# An antibody against the helical face of an NB-ARC and TPR domain protein

An aspartate at the end of a helix marked one edge of this site, beside a glutamate and a stretch of tyrosine and leucine side chains. The target was an NB-ARC and TPR domain protein from Leotiomyceta, possibly just one domain of it, and the binder was an antibody Fv.

Target sequence: MAEAEAMYRRALEGYEKAWGPEHTSTLNTINNLGSLYSSQGKMAEAEAMYRRALEGYEKAQDGRSGSHVSTGVGRL

Starting heavy and light chains: VH: QVQLQQSGAELVRPGTSVKMSCKAAGYTFTSNYMGWIKQRPGHGLEWIGDINPGNGDTNYNEKFKVKATLTADTSSVTAYMQLSSLTSEDSAIYYCTRRRGYRAVYWGQGTLVTVSA VL: DIVMTQSPSSLAMSVGQKVTLSCKSSQSLLLFPNSPDALAWYQQKPGQSPKMLVYFTHLRESGVPDRFIGSGSGTDFTLTISSVQAEDLADYFCQQHYTGPLTFGAGTKLELK

The two are predicted to dock like this:
Amino acid sequence: MAEAEAMYRRALEGYEKAWGPEHTSTLNTINNLGSLYSSQGKMAEAEAMYRRALEGYEKAQDGRSGSHVSTGVGRL
Amino acid sequence: QVQLQQSGAELVRPGTSVKMSCKAAGYTFTSNYMGWIKQRPGHGLEWIGDINPGNGDTNYNEKFKVKATLTADTSSVTAYMQLSSLTSEDSAIYYCTRRRGYRAVYWGQGTLVTVSA
Amino acid sequence: DIVMTQSPSSLAMSVGQKVTLSCKSSQSLLLFPNSPDALAWYQQKPGQSPKMLVYFTHLRESGVPDRFIGSGSGTDFTLTISSVQAEDLADYFCQQHYTGPLTFGAGTKLELK
Repeated sequence: MAEAEAMYRRALEGYEKAWGPEHTSTLNTINNLGSLYSSQGKMAEAEAMYRRALEGYEKAQDGRSGSHVSTGVGRL
Repeated sequence: QVQLQQSGAELVRPGTSVKMSCKAAGYTFTSNYMGWIKQRPGHGLEWIGDINPGNGDTNYNEKFKVKATLTADTSSVTAYMQLSSLTSEDSAIYYCTRRRGYRAVYWGQGTLVTVSA
Repeated sequence: DIVMTQSPSSLAMSVGQKVTLSCKSSQSLLLFPNSPDALAWYQQKPGQSPKMLVYFTHLRESGVPDRFIGSGSGTDFTLTISSVQAEDLADYFCQQHYTGPLTFGAGTKLELK
């Protein structure tokens, strides 16, 4: 649990610096942190991560011309 | 304070066209798609299409592709929808909505269109 | 297109009762592994525009009372009103926000006895 959180936080820092807050790897890592917090009963932290992941996904979608069809994670 | 102010009710004859407006305030008009949704009693909510005011890109529900034409004017901060070849099936309340992704987050007050012989 | 099916079409309840509204999607709405599903609920009071209550299955919009509880996964979703209030008289719509085109359920009309 503590090792998993540390791993996700290091990955998040790296992906965000390298690719920005809207890249697929960044969003997946944020969502994995959300799931980890949920499993720990940290519901406020989990919701914050889920909102952040969705907002990044939606901002990426809103910036794409003609791309309204999605099949999930691979589209980010 | 996002606000979407729609034009007033329309009473129109079959076979004609109508153009309605949606004036936006409280956000950057070009930053989000403006969507349009039809509501009739017993038919729920139907997405008509949307427009990106920043670049003019449009996406239409295939059902409405011939019926509806979406435009936007950034200088007046206004989105428009024109409905053509009106029939009684077009009598409805039409909403504009500011999208965030595929969510309809903010809604105008609606424009009632009545098509009457 | 993703088809959204709501049930019941209408129901009548007394103030203080628990209400559960059902919504089913024709396919998965999962955006990310282990994420909430891309499902929103809207409330439309008589004479008003729809208002989003819940998105991403269970996240409440700002100002939405905590008696409105979204849940579900896969293709089966619910909106629960834990203790119905007089002001909850409205139509309720689910909507998938997974992909375009945007699609809505046909709605559930909530009436108060």

Nothing was measured at the bench: every structure was predicted, and every effect was judged from the computed interface. Residues are numbered sequentially along each chain, not by an antibody convention.

Initially, heavy CDR-H3 faced target Glu58, Gln61 and Asp62, while the light chain covered target Tyr50, Leu54 and Tyr57. Each round was compared with the reference, the best design up to that point.

## CDR-H3 and CDR-L2 along the helix

In round 1, heavy R100L left the antibody a stronger predicted binder. In CDR-H3, Arg100 had packed against target Glu58, whereas leucine only grazed Glu58 and Asp62. The pose shifted, and target Asp62 gained a hydrogen bond from heavy Asn32 while losing its packing with heavy Tyr33. The benefit may have come from that rearrangement, since leucine itself did little. The substitution was kept.

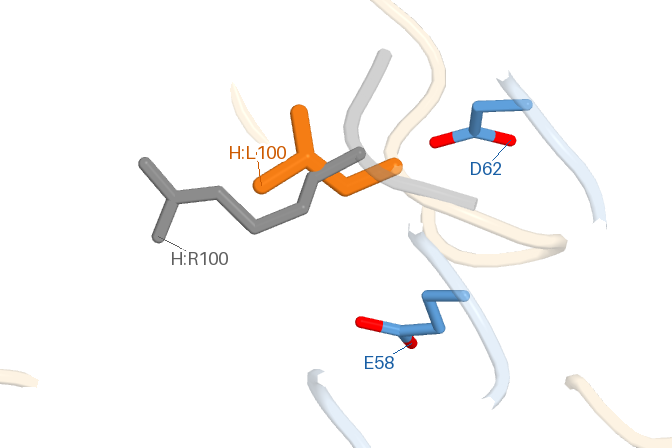
Heavy R100L near target Glu58 and Asp62, with the old side chain gray, the new one orange and target residues blue. Dashes in these pictures mark polar contacts in a single prediction; the text follows the consensus of the predictions, so the two can differ.

As far as predicted binding went, light H58L in round 2 was beneficial. This CDR-L2 histidine had brushed target Glu47 and Tyr50, and leucine brushed only Glu47. A nonpolar side chain may suit the edge of a hydrophobic patch, but the contacts did not explain the gain. Leu58 joined the reference.

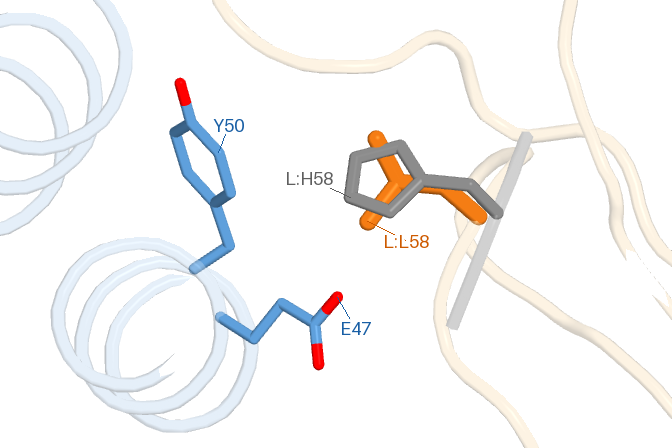
Light H58L near target Glu47 and Tyr50.

## Loop backbones and their neighbours

Introduced into the reference in round 3, light P33K produced a loss in modelled binding. Lysine kept the backbone hydrogen bond that this CDR-L1 proline had made to target Asn31, but the pose moved and light Phe32 lost its packing on target Leu27. Proline's rigidity may have helped position that bulky neighbour, and it stayed.

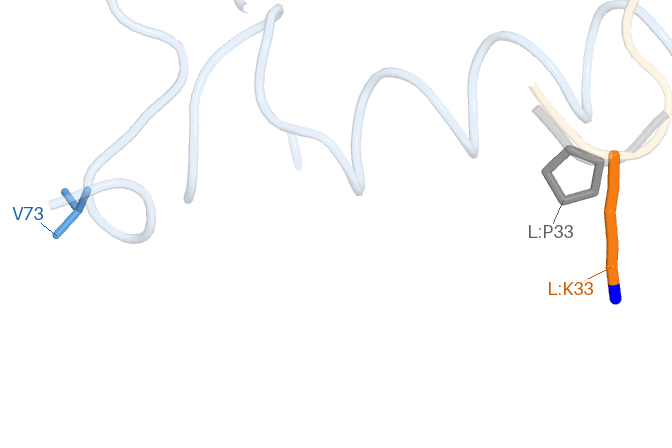
Light P33K with target Val73.

The predicted effect of heavy G101Q in round 4 was much weaker binding. Gly101 had hydrogen-bonded through its backbone to target Asp62, and with glutamine the antibody could not be placed reliably. Glycine permits close approaches and unusual backbone angles, either of which CDR-H3 may have needed. It was retained.

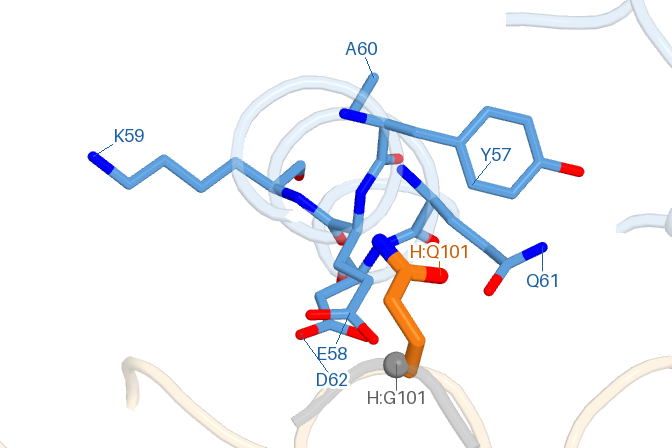
Heavy G101Q laid onto the reference pose, beside target Tyr57 through Asp62.

Round 5 combined heavy D57Q with light L31Y and P36I, a variant expected to fall far behind the reference if tested. Heavy Asp57 in CDR-H2 had hydrogen-bonded to target Ser65, while in CDR-L1, Leu31 had packed on target Tyr57 and Pro36 on target Tyr50. No dependable pose emerged. Larger side chains may have crowded the tyrosines, but no single substitution could be blamed, and all were dropped.

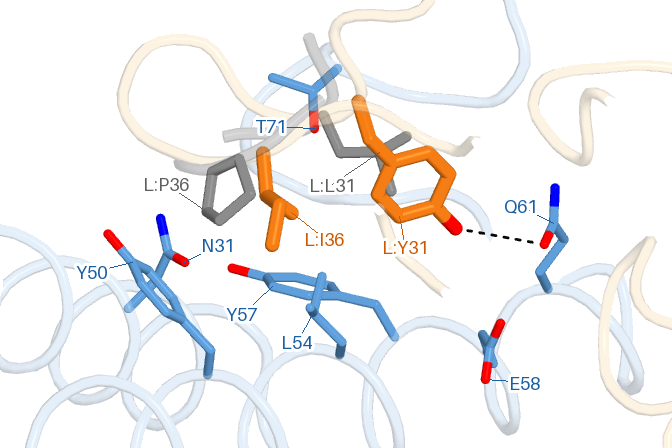
Light L31Y and P36I near target residues including Tyr50, Leu54 and Tyr57.

In round 6, heavy N55K with light F32G left the antibody a stronger binder by prediction. Heavy position 55, in CDR-H2, traded a hydrogen bond to target Ser65 for one to the backbone of target Gly63. Light Phe32 had packed against target Leu27, Asn31, Ala53, Tyr57 and Val73, whereas glycine just skimmed Asn31 and Tyr57.

Its neighbours, however, gained contacts: light Pro33 packed on target Asn28, light Asn34 hydrogen-bonded to target Asn32, and light Ser35 packed on target Asn31. Removing the ring may have let CDR-L1 settle against these asparagines, although neither substitution was tried alone. Both were carried forward.

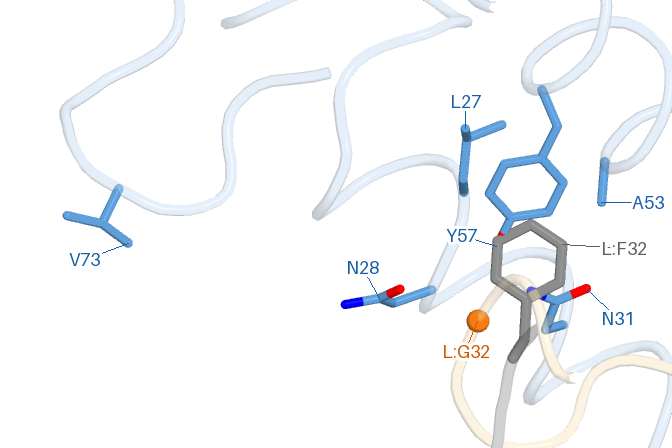
Light F32G among target Leu27, Asn28, Asn31, Ala53, Tyr57 and Val73.

For computed binding, light P101S in round 7 was severely detrimental. This CDR-L3 proline had made no lasting target contact, yet the serine variant had no convincing pose. The contacts offered no explanation, and the reference stood.

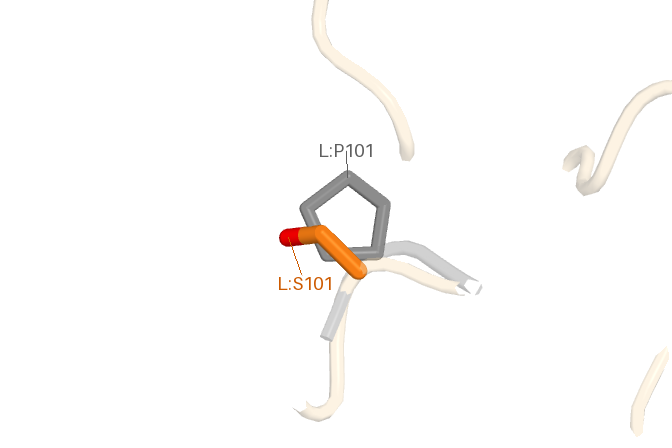
Light P101S laid onto the reference pose, with no target residue close enough to draw.

## Around target Asp62 and Tyr50

Introduced together in round 8, heavy Y33L, heavy Y102D and light L59Y produced a large predicted loss in binding. Heavy Tyr33 in CDR-H1 had packed on target Asp62, heavy Tyr102 in CDR-H3 on target Gln61, and light Leu59 in CDR-L2 on target Glu47, Tyr50 and Arg51. The variant's position was too uncertain to read contacts from. An aspartate near an acidic patch might be repelled, and a tyrosine might overfill the leucine's space, but these possibilities were not separated. None of the substitutions was kept.

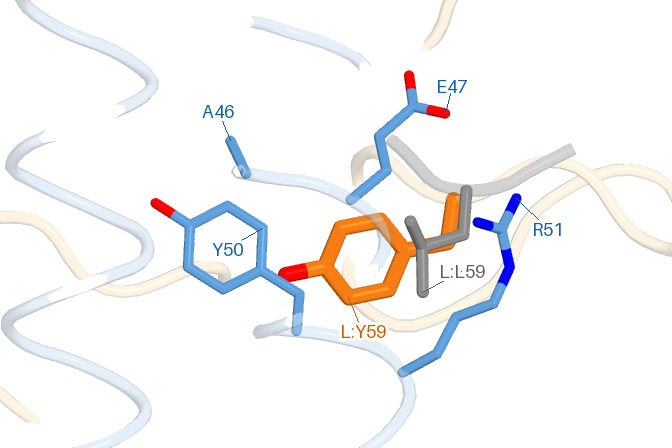
Light L59Y laid onto the reference pose, near target Ala46, Glu47, Tyr50 and Arg51.

Round 9 brought heavy N52Y, heavy L100R and light D37G, and their expected effect was stronger binding. The restored Arg100 packed on target Glu58 again. Heavy position 52, in CDR-H2, lost its faint touch on target Asp62, and light position 37, in CDR-L1, had no steady contact before or after. Heavy Lys55 lost its bond to target Gly63, and light Phe56 its packing on target Tyr57.

Arginine suits an acidic surface, but leucine had been favored in round 1, so either the preference depended on context or the other substitutions supplied the gain. All three entered the reference.

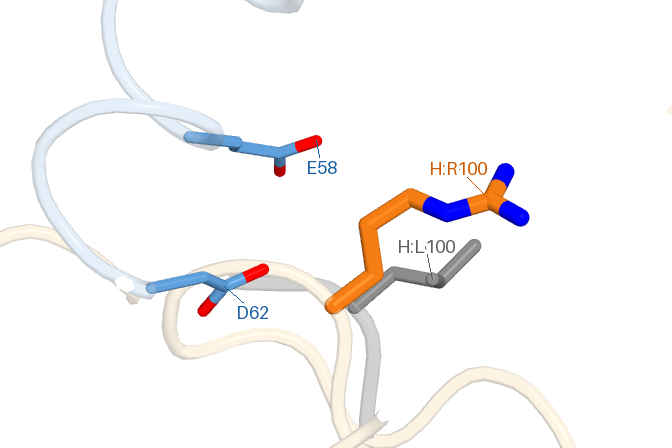
Heavy L100R near target Glu58 and Asp62.

## CDR-L1, CDR-H1 and the supporting loops

If tested, round 10's pairing of light S35N and Y98L should come out behind the reference. Asn35 packed on target Asn31 as serine had. In CDR-L3, Tyr98 had grazed target Gln61 and Gly74, and leucine reached only Gln61. Heavy Arg100 also came off target Glu58, but these small differences did not clearly explain the loss. The pair was discarded.

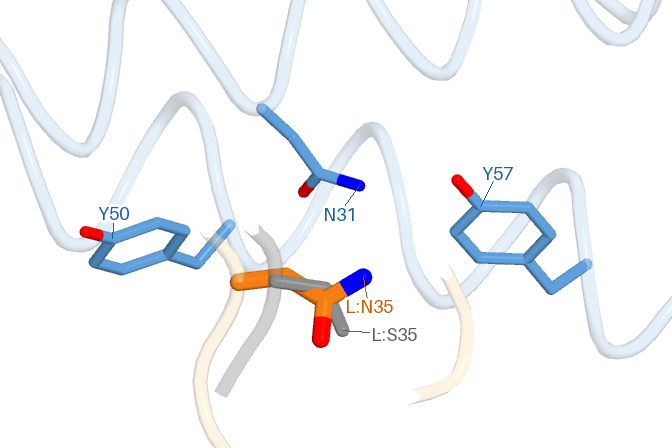
Light S35N near target Asn31, Tyr50 and Tyr57.

Light P33K, tried again in round 11, left a binder predicted to be about equally good. Proline's packing on target Asn28 gave way to a glancing contact with target Asn31. Unlike in round 3, the neighbour was now glycine, so perhaps there was no longer a ring for proline to position. The reference was unchanged.

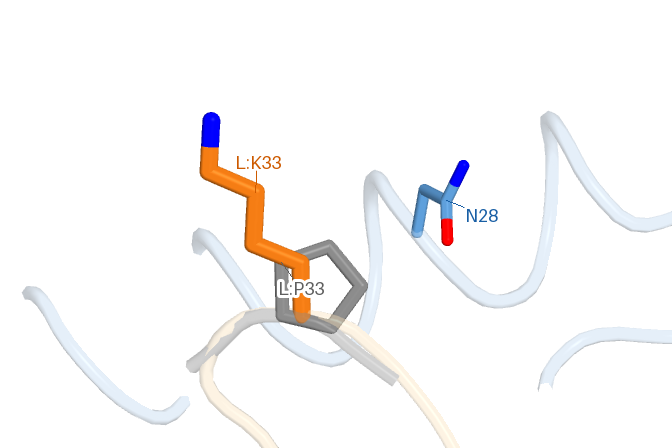
Light P33K beside target Asn28.

As far as modelled binding went, heavy N32S in round 12 was neutral. This CDR-H1 asparagine had hydrogen-bonded to target Arg64, while the shorter serine made no steady contact, and heavy Arg100 lost its packing on target Glu58. Both contacts therefore seemed dispensable, though Asn32 stayed.

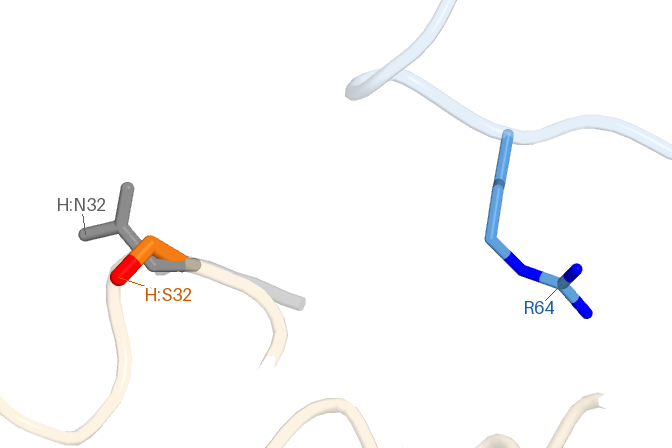
Heavy N32S beside target Arg64.

Introduced together in round 13, heavy N32S and light P33K produced no net change in predicted binding. The bond to target Arg64 and heavy Arg100's packing on target Glu58 disappeared again, and lysine only skimmed target Asn28, Asn31 and Asn32. Two tolerated substitutions remained tolerable in combination, but neither was adopted.

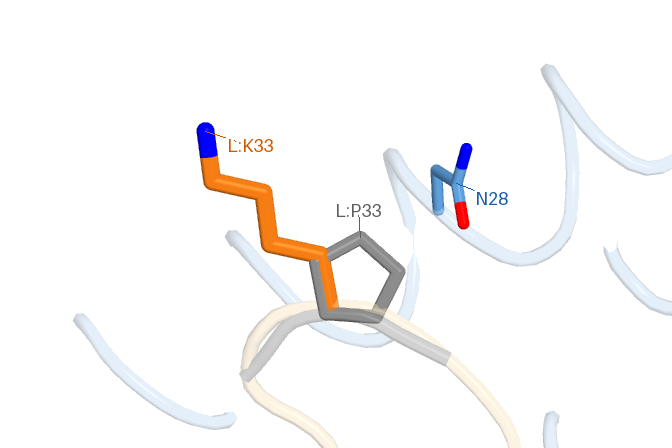
Light P33K from the paired variant, with target Asn28.

With light P33K and P101S in round 14, binding was predicted to get neither stronger nor weaker. Lysine again skimmed the target asparagines, and position 101 stayed clear of the target. Light Phe56 regained target Tyr57, while heavy Arg100 lost target Glu58 and light His97 lost target Leu54. Given round 7, the cost of P101S evidently depended on the surrounding sequence. Both prolines stayed.

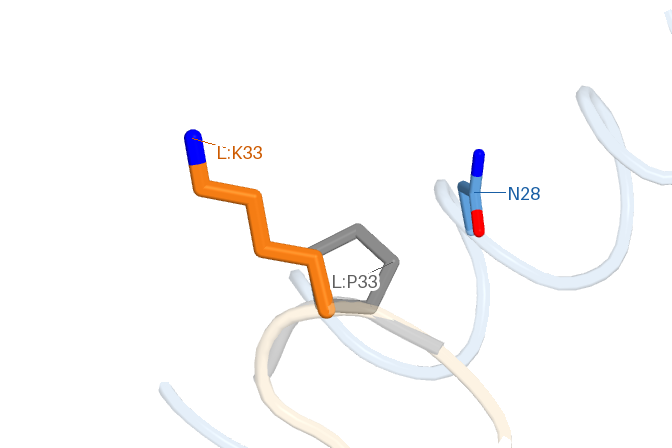
Light P33K from the variant also carrying P101S, with target Asn28.

If tested, heavy A104P from round 15 should come out roughly level with the reference. Neither residue made steady contact with the target, and CDR-H3 apparently accepted a stiffer backbone here without benefit. Alanine was retained.

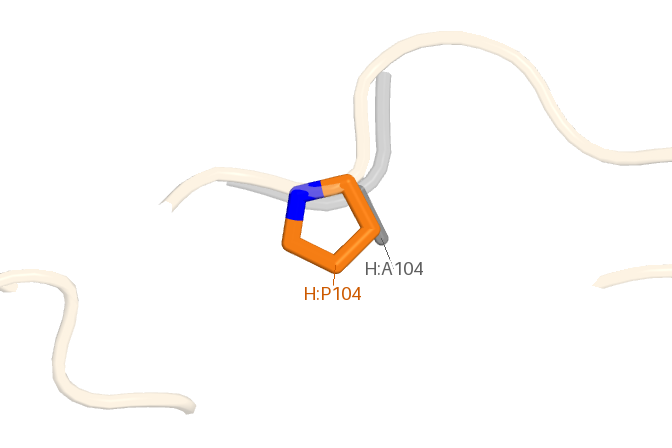
Heavy A104P, with no target residue close enough to draw.

## The aromatic patch and its polar borders

In round 16, light F56W with Y98W left a far weaker predicted binder. In CDR-L2, Phe56 had packed on target Tyr50 and Leu54, and tryptophan extended this to Ala53 and Tyr57. Light Trp98 packed on target Gly72, replacing tyrosine's faint contacts, while light His97 lost target Leu54. The larger rings touched more but may have disturbed the fit. Neither was tried alone, and both were dropped.

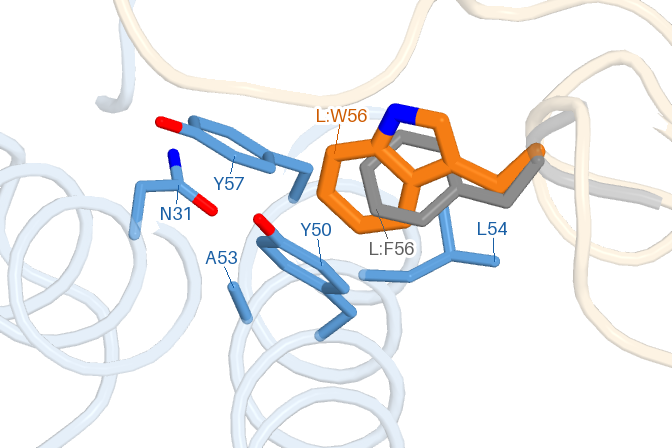
Light F56W among target Asn31, Tyr50, Ala53, Leu54 and Tyr57.

For predicted binding, heavy Y33R with light N34Y in round 17 was detrimental. Heavy Tyr33 had only grazed target Asp62, whereas arginine hydrogen-bonded to the backbones of target Asp62 and Arg64. Light Tyr34 exchanged asparagine's hydrogen bond to target Asn32 for weak touches on Asn31, Asn32, Ser35 and Tyr50.

The pose shifted, bringing heavy Asp57 and Asn59 against target Arg64 or Ser65, but heavy Arg99 lost its salt bridge to target Asp62 and heavy Arg100 left target Glu58. The new contacts apparently did not repay those losses, and the pair was set aside.

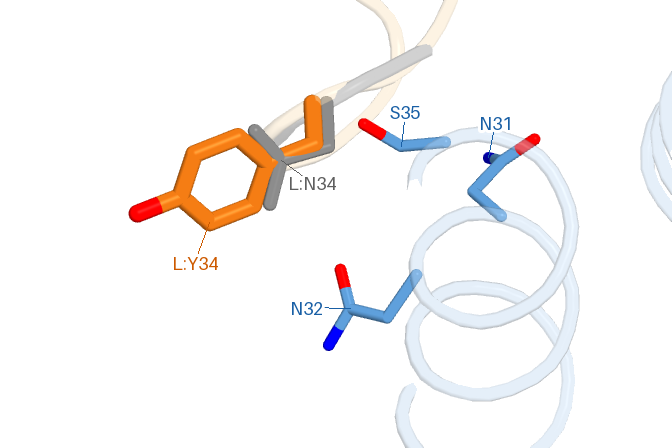
Light N34Y near target Asn31, Asn32 and Ser35.

## What this target wants from a binder

The best design was the round 9 reference, carrying heavy N52Y and N55K and light F32G, D37G and H58L, with heavy Arg100 as at the start. Its predicted binding was far better than the starting antibody's, although the modelled interface was only moderately confident.

Final heavy and light chains: VH: QVQLQQSGAELVRPGTSVKMSCKAAGYTFTSNYMGWIKQRPGHGLEWIGDIYPGKGDTNYNEKFKVKATLTADTSSVTAYMQLSSLTSEDSAIYYCTRRRGYRAVYWGQGTLVTVSA VL: DIVMTQSPSSLAMSVGQKVTLSCKSSQSLLLGPNSPGALAWYQQKPGQSPKMLVYFTLLRESGVPDRFIGSGSGTDFTLTISSVQAEDLADYFCQQHYTGPLTFGAGTKLELK

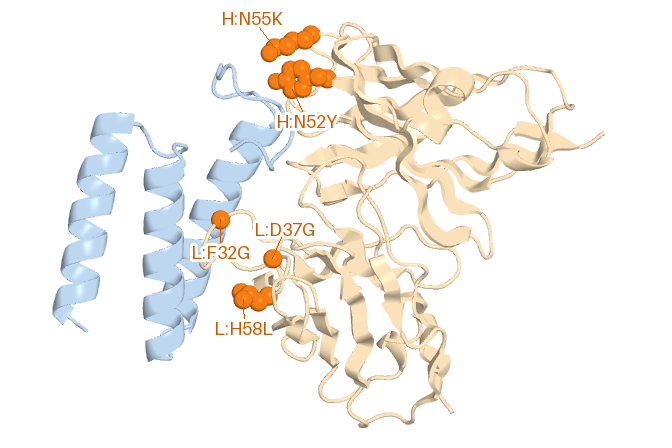
The final complex, with the target pale blue, the binder pale orange and side chains differing from the start as orange spheres.

At the acidic end of the helix, the predictions favored a basic CDR-H3, with heavy Arg99 and Arg103 forming salt bridges to target Asp62 and Glu58. Heavy Gly101 brought its backbone to Asp62, and heavy Tyr102 packed on target Gln61.

Over target Tyr50, Leu54 and Tyr57, they favored the nonpolar and aromatic surface of light Leu31, Pro36, Tyr55, Phe56, Leu58 and Leu59. Against the target asparagines, the favored CDR-L1 had glycine at 32 and small polar residues at 34 and 35. Light position 33 and heavy positions 32 and 104 tolerated change in this design.

The predictions argued against glutamine at heavy 101 and for caution with light Pro101. They also disfavored bulkier residues over the tyrosine patch and an aspartate at heavy 102, though these were seen only in combinations. Above all, they favored the fit of whole loops over the reach of any one side chain.